# Shaping a minibinder along a strand of UbiE

A phenylalanine sits between a proline and a lysine in a surface loop of an archaeal UbiE, the C-methyltransferase of ubiquinone and menaquinone biosynthesis. Nearby, a strand offers its backbone for hydrogen bonding, with more lysines at one end. This is the target site for our 68-residue minibinder.

Target sequence: MSDILGTNPLFYYSKNQSELYDKSGAFLRIQTGMTLDALEIANFKKDSLILDLGCGTGFSTRVLLDKGFDAVGCDISRNMIILAKNKKIKKLAECDIRNLPFKDESFDGAVSISTVQWLKPEEYETALSELSRVLKKGSTAIVQFYPKNPEEFDYFILKAKNKKFKVEVYTVGEGKKEKKYIKLKNKQ

Starting binder: MKELTGFALDSKGELIRVIFQFEDAEEITEEDFAPFQYVNPNGKDWDKLSKEERKEVVKEAKEEIRRQ

In silico complex, binder last:
Amino acid sequence: MSDILGTNPLFYYSKNQSELYDKSGAFLRIQTGMTLDALEIANFKKDSLILDLGCGTGFSTRVLLDKGFDAVGCDISRNMIILAKNKKIKKLAECDIRNLPFKDESFDGAVSISTVQWLKPEEYETALSELSRVLKKGSTAIVQFYPKNPEEFDYFILKAKNKKFKVEVYTVGEGKKEKKYIKLKNKQ
Amino acid sequence: MKELTGFALDSKGELIRVIFQFEDAEEITEEDFAPFQYVNPNGKDWDKLSKEERKEVVKEAKEEIRRQ
Repeated sequence: MSDILGTNPLFYYSKNQSELYDKSGAFLRIQTGMTLDALEIANFKKDSLILDLGCGTGFSTRVLLDKGFDAVGCDISRNMIILAKNKKIKKLAECDIRNLPFKDESFDGAVSISTVQWLKPEEYETALSELSRVLKKGSTAIVQFYPKNPEEFDYFILKAKNKKFKVEVYTVGEGKKEKKYIKLKNKQ
Repeated sequence: MKELTGFALDSKGELIRVIFQFEDAEEITEEDFAPFQYVNPNGKDWDKLSKEERKEVVKEAKEEIRRQ
């Protein structure tokens, strides 16, 4: 199937799809919950500058700001970014997580919620290399995504280790509500 | 909030739209631009700007926000 997930590394939400996503109470609760889980696992230092990789319409970025962090939200979808502006997000970029518009060692941490599943597995290494590049040494990123199968999840872990991240996996919840978070500590 | 649109270079050298939002011009600082590979009109990125050029970027951003 040729769709946004499988064969096109650049997915683009229509204006109507983005607005429906933004208005969903269920998505708000789920994204907010996962962002809070990520913050608990990461334990970012006060006044950290956090990169939100794949911010969508800004639910997770808003949580970061409400918790007192500074944040930059980035998403490939212009329609998502337009809606993210309505959440009073100070800094936004229309960017591809495989090619970031940020300087080396700029961020104290990162979160990526429900984003990596849009990449093909052969693209994981490029995204991880960019993440490592923009994170300060020793900084933590928390990644959550919906792999198509366990092999895809394991492959992401393998690629992260190959990029010299220290990798830990945390599981929160049970059954259908189970979420797995990958803690990546940037070694260099 | 008032909006400033800028551009940064990604790792492939493509221009990426960057959007800043501020309540007023006084809240704009150099730190707002620092994480970006920001492109000024002269084609230099933020890291290659002199101290005076960085101050000019901030000044121009403040002027733009004040006009809104």

Every structure and binding effect here is a prediction, and none is an experimental finding.

At the start, the binder's second strand pairs with the target's backbone at Lys90, Leu92 and Glu94. Its third strand rests against that phenylalanine, Phe102, and the loop after its first strand reaches the target's Asn99. Each variant is built on, and compared with, the best design so far, which we call the template.

## 1. I19T/N42E

What does I19T/N42E do to the binder's affinity? It raises the predicted affinity, and this variant becomes the template.

On the second strand, Thr19 lies against the target's Lys85 and bonds to the Leu92 backbone, just as isoleucine does. Its neighbour Val18 now meets the target's Ala93, while loop position 42 makes no lasting contact either way. A smaller, polar side chain may suit the charged surroundings, but neither mutation is tested alone.

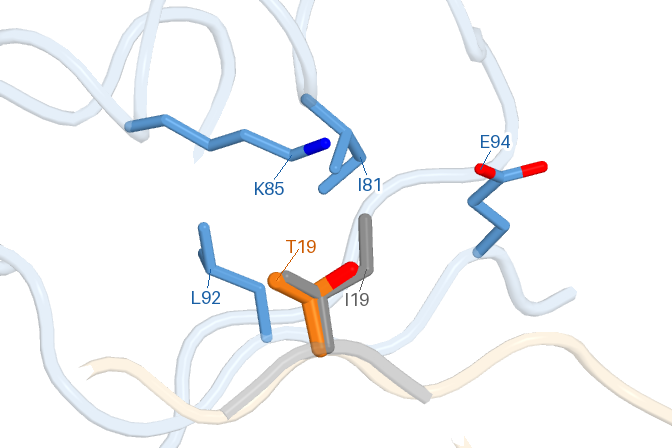
I19T, with the old side chain in gray, the new one in orange, and target residues Ile81, Lys85, Leu92 and Glu94 in blue. In every panel, a dashed line is a polar contact in that particular model; the text goes by what most predictions agree on, which may be fewer bonds.

## 2. K12R/R17Q/F36L/D47E

Give me a call on K12R/R17Q/F36L/D47E: keep, cut, or indifferent? Cut; predicted binding worsens sharply.

Arg12 still touches the target's Asn99, but Gln17 loses arginine's salt bridge and backbone bond to Glu94. Leu36 keeps the target's Phe102 while letting go of Val72 and Lys91, suggesting that leucine cannot cover what the ring covers. Glu47 drops the salt bridge to the target's Lys103.

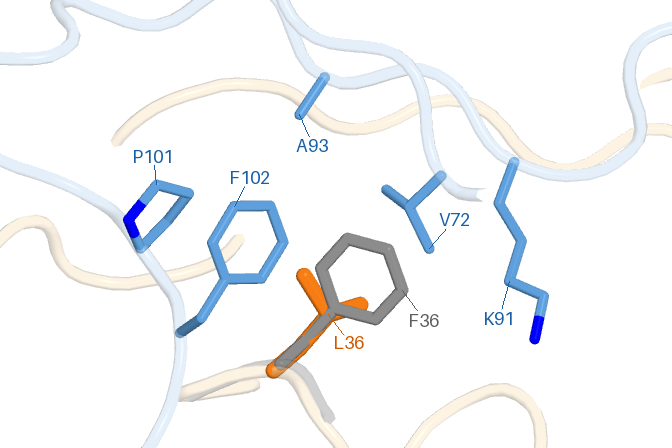
F36L among target residues Val72, Lys91 and Phe102.

## 3. L9Y/R17W/Q21E

In what direction, if any, would L9Y/R17W/Q21E move binding? Steeply downward, by prediction.

The variant has no reliable placement, so we reason from the template. There Leu9 only grazes the target, whereas Arg17 and Gln21 fasten opposite ends of the paired strand. Tryptophan cannot form a salt bridge with the target's Glu94, and glutamate lacks the amide that donates hydrogen bonds to its Lys85 and Ile89 backbone.

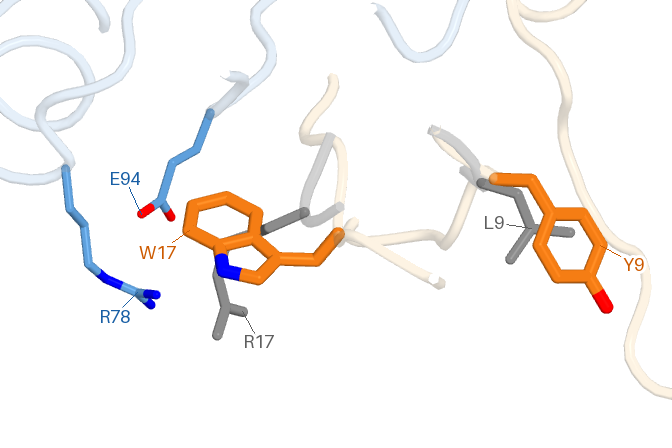
R17W and L9Y, with target residues Arg78 and Glu94.

## 4. T19Y/Q37I

Does T19Y/Q37I show enhanced affinity over the template? No, its computed affinity is greatly diminished.

Locally, little looks amiss. Tyr19 adds contacts with the target's Ile81 and Glu94, and Ile37 preserves glutamine's contacts on the third strand. Elsewhere, however, binder Ser11 trades hydrogen bonds to the target's Leu100 backbone and Arg133 for one to Asn99. Perhaps the binder shifts, gaining locally at a distant loop's expense.

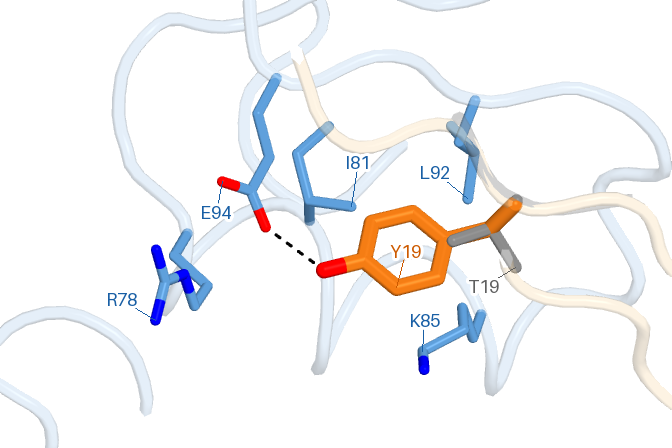
T19Y beside target residues Ile81, Lys85, Leu92 and Glu94.

## 5. D10L/R17L/Q37Y

Would D10L/R17L/Q37Y disrupt binding? Yes, severe disruption is predicted.

No dependable complex emerges. Leucines replace Asp10, beside the target's Asn99, and Arg17, beside its Glu94, plausibly leaving polar groups facing hydrocarbon. Tyr37 also brings bulk to the target's Pro101 loop.

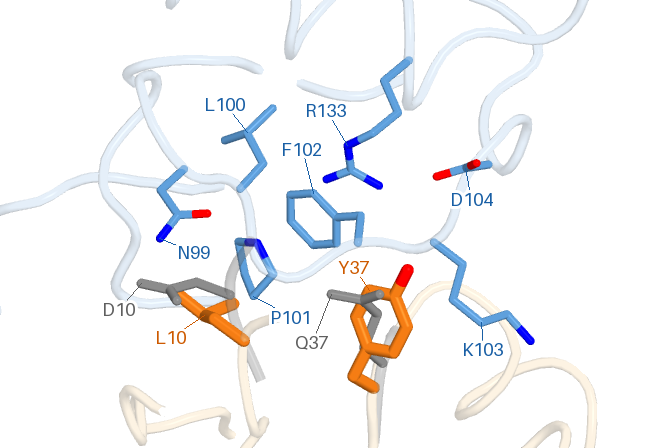
Q37Y and D10L along the target loop from Asn99 to Asp104.

## 6. D10N/F20L/Q21N/Q37N

After D10N/F20L/Q21N/Q37N, how well does this binder bind? Less well than before, the prediction says.

Asn10 stays against the target's Asn99, and Leu20 settles onto its Lys91. Shortening the glutamines seems to cost reach: Asn21 loses the bond to the target's Lys85 backbone, and Asn37 keeps its backbone bond but loses its packing. Binder Ser11 also parts from the target's Leu100.

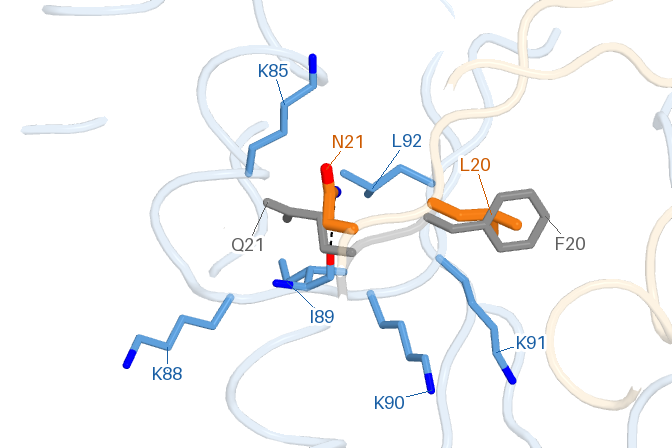
Q21N and F20L near target residues Lys85, Ile89, Lys90 and Lys91.

## 7. M1E/D10E/K12T/D47E

What does M1E/D10E/K12T/D47E do to affinity? It lowers the modelled affinity drastically.

In the template, Met1 leans on the target's Lys88 and Lys90, Asp10 and Lys12 on its Asn99, and Asp47 on its Lys103. Extra negative charge might seem attractive near lysines, yet the variant cannot be placed with confidence. The contacts leave the cause unresolved.

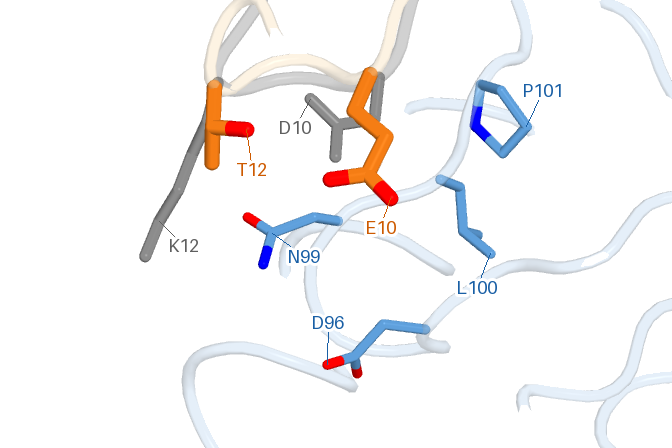
D10E and K12T near target residues Asp96, Asn99 and Pro101.

## 8. I16A/Q37K/D47Y

Your call on I16A/Q37K/D47Y: keep, cut, or indifferent? Keep; predicted binding improves, and all three mutations enter the template.

Ala16 retains the target's Pro101 but gives up Glu94 and Cys95. Lys37 keeps the backbone bond to Pro101, though it approaches the target's like-charged Arg133. Tyr47 lies against the target's Lys103 without the former salt bridge. An aromatic ring can suit lysine's hydrocarbon stem, but these contacts do not readily explain the gain.

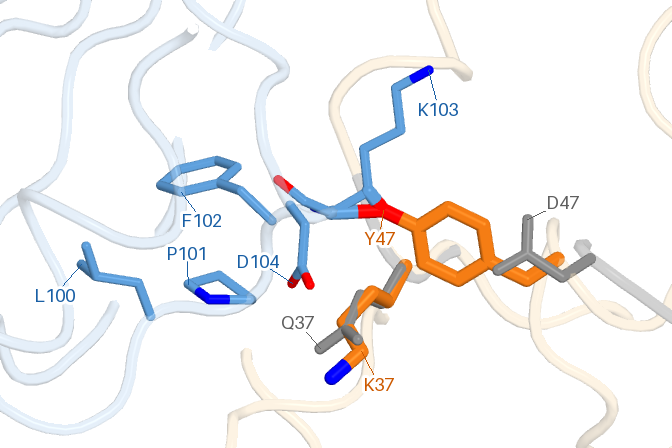
Q37K and D47Y beside target residues Pro101, Phe102 and Lys103.

## 9. R17G/Q21V

Which way, if any, would R17G/Q21V move binding? Far downward, in the prediction.

The binder's position becomes uncertain. Glycine may loosen the strand where Arg17 pairs with the target's Glu94, and valine cannot reproduce Gln21's side-chain bonds to the target's Lys85 and Ile89 backbone.

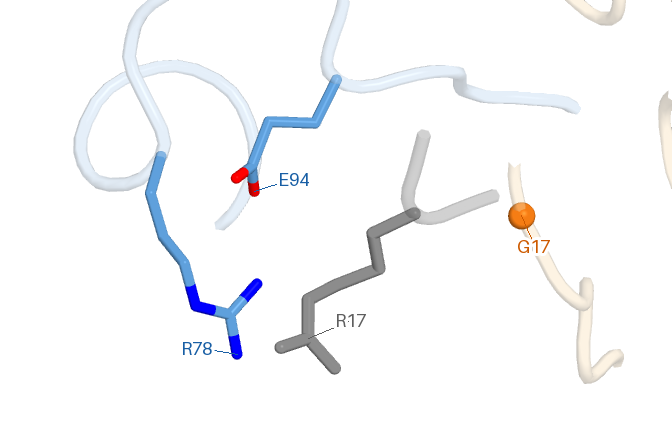
R17G laid onto the template's pose, with target residues Arg78 and Glu94.

## 10. M1W/E3I/L9I/V18N

Is affinity enhanced in M1W/E3I/L9I/V18N? No, it is expected to be much diminished.

Without a trustworthy complex, we can only infer why. Ile3 removes the charge that pairs with the target's Lys85, and Asn18 puts a polar amide where valine meets its Ala93. The effects of replacing Met1, against the target's Lys90, and the peripheral Leu9 cannot be separated out.

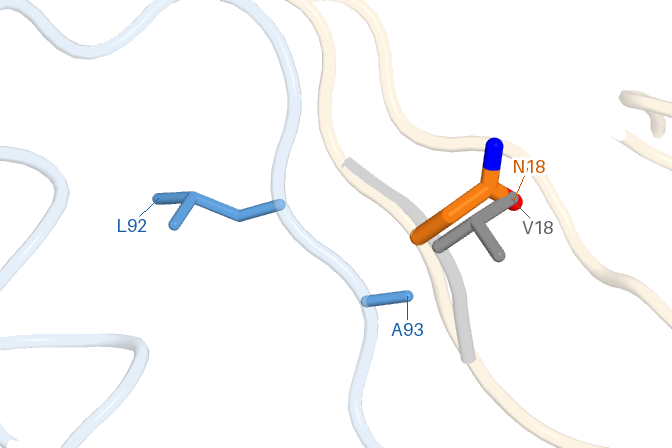
V18N opposite target residues Leu92 and Ala93.

## 11. A16E/F20L/A34S/Y47D

Would A16E/F20L/A34S/Y47D disrupt binding? Yes, modelled binding suffers badly.

Asp47 restores the salt bridge to the target's Lys103, Ser34 in the first helix bonds to that lysine through its backbone, and Leu20 meets the target's Lys91. Against this, Glu16 sets a charge beside the target's nonpolar Pro101, and binder Met1 and Val18 lose their packing. Added polar contacts apparently do not compensate.

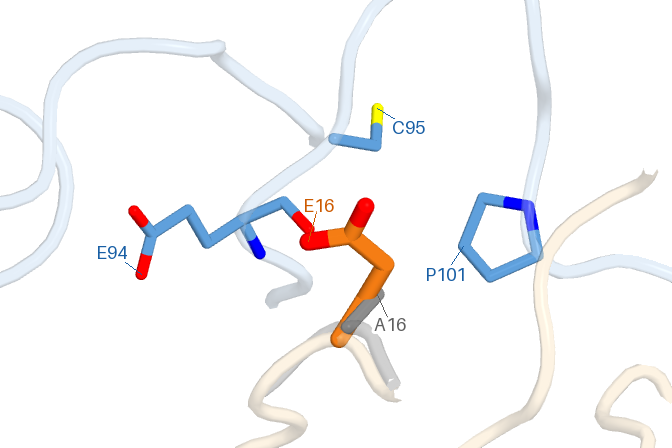
A16E near target residues Glu94, Cys95 and Pro101.

## 12. D10E/F36H

After D10E/F36H, how well does the binder bind? It is predicted to bind far less well.

No convincing arrangement appears. Histidine is smaller and more polar than Phe36, probably a poor match for the target's Val72 and Phe102. Glu10, lengthening the side chain beside the target's Asn99 and Pro101, may share the blame.

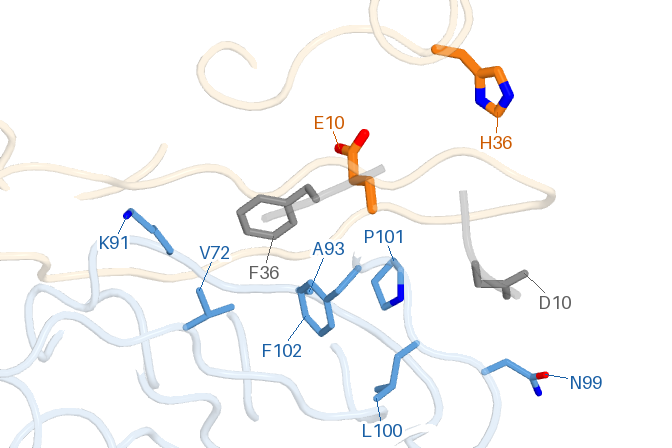
D10E and F36H laid onto the template's pose, with target residues Val72, Asn99 and Phe102.

## 13. R17N/T19W/F36E

What does R17N/T19W/F36E do to affinity? Computed affinity falls heavily.

The binding geometry is unresolved, but the template suggests reasons. Glu36 would bring charge into the target's Val72 and Phe102 patch, Trp19 might crowd its Lys85, and Asn17 is less suited than arginine to a strand pairing with its Glu94.

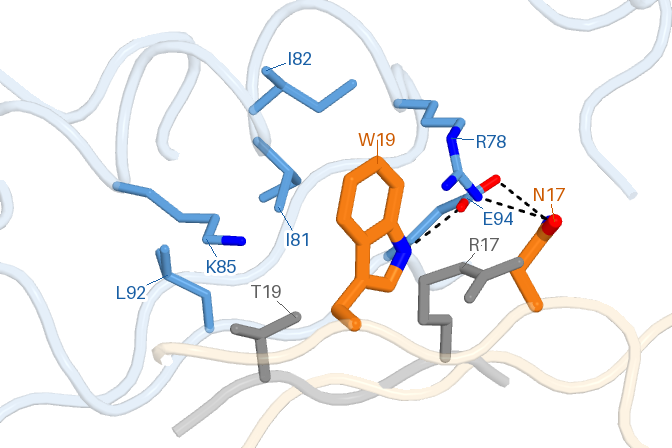
T19W and R17N with target residues Arg78, Lys85, Leu92 and Glu94.

## 14. T19D/F20D/Q21Y

Keep, cut, or indifferent on T19D/F20D/Q21Y? Cut; predicted binding is much worse.

These positions run along the target's Lys90 to Leu92, and the variant finds no secure placement. Adjacent aspartates may destabilize the strand despite the nearby lysines, while tyrosine removes Gln21's hydrogen-bonding amide.

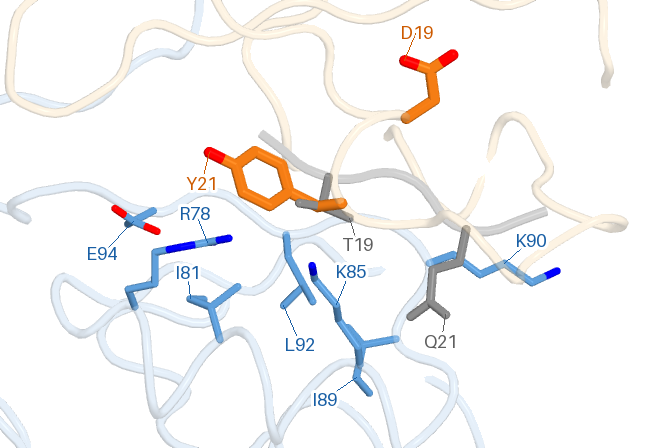
Q21Y and T19D laid onto the template's pose, with target residues Lys85, Ile89, Lys90 and Leu92.

## 15. A16P/V18A/E27F/F36T

In what direction would A16P/V18A/E27F/F36T move binding? Sharply downward, as modelled.

Again the complex is uncertain. Proline may distort the second strand beside the target's Pro101, while Ala18 and Thr36 offer less surface to its Ala93, Val72 and Phe102. Binder Glu27 only brushes the target's Lys90, so its replacement is harder to interpret.

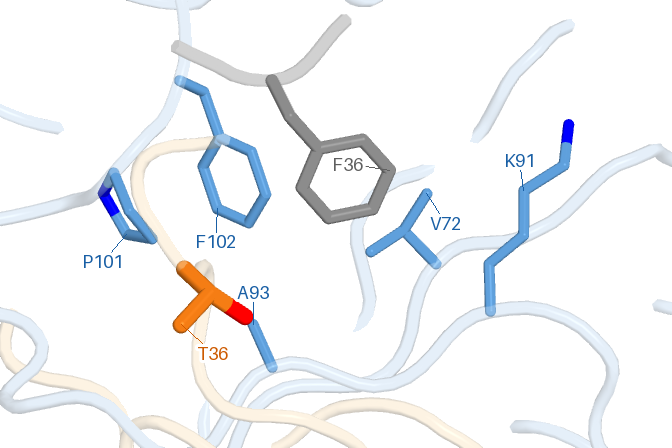
F36T laid onto the template's pose, with target residues Val72, Ala93 and Phe102.

## 16. D10S/F22Y/V39L/D45L

After D10S/F22Y/V39L/D45L, how well does this binder bind? Better than before, by prediction, so these mutations are carried forward.

Ser10 hydrogen-bonds to the target's Asn99, as now do binder Glu14 and the backbones of Ser11 and Lys12. A small serine may let the loop close around that asparagine. Tyr22 also gains contact with the target's Lys90, while positions 39 and 45 still have no steady partner. The credit belongs to the set.

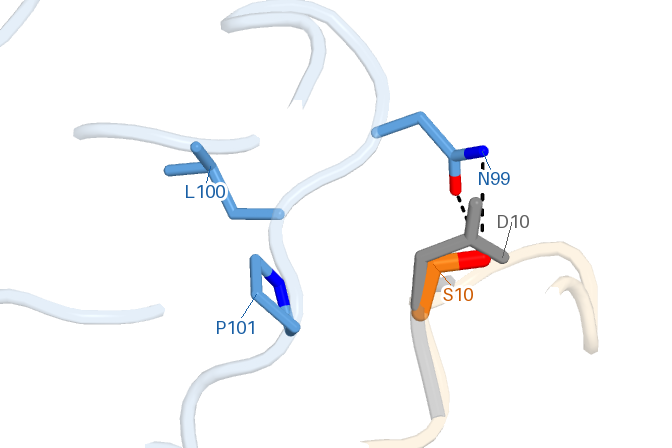
D10S beside target residues Asn99, Leu100 and Pro101.

## The resulting design

Variant 16 is the best overall and is predicted to bind far better than the start. It carries D10S/I16A/I19T/F22Y/Q37K/V39L/N42E/D45L/D47Y.

Final binder: MKELTGFALSSKGELARVTFQYEDAEEITEEDFAPFKYLNPEGKLWYKLSKEERKEVVKEAKEEIRRQ

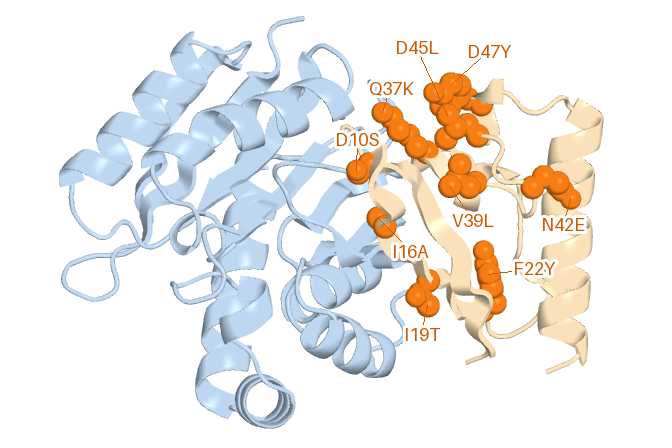
The final complex, with the target pale blue, the binder pale orange and side chains that differ from the start as orange spheres.

## What this target wants

The predictions favor a binder strand paired with the target from Lys90 to Glu94. It carries the long Arg17, nonpolar Val18, compact Thr19, and Gln21, whose amide reaches the target's backbone. They also favor the nonpolar ring of binder Phe36 against the target's Val72 and Phe102, and small polar Ser10 and Ser11 beside its Asn99 and Leu100. Around this core, binder Ala16 and Lys37 meet the target's Pro101, while Tyr22 and Tyr47 rest on target lysines.

The predictions disfavor variants that replace Arg17, Gln21 or Phe36, put a large ring or aspartate at position 19, or place leucine or glutamate at position 10. Because mutations always arrive in groups, each preference is an inference. Above all, avoid trading strand pairing or nonpolar packing for extra charge pairs, since a restored salt bridge can accompany much weaker predicted binding.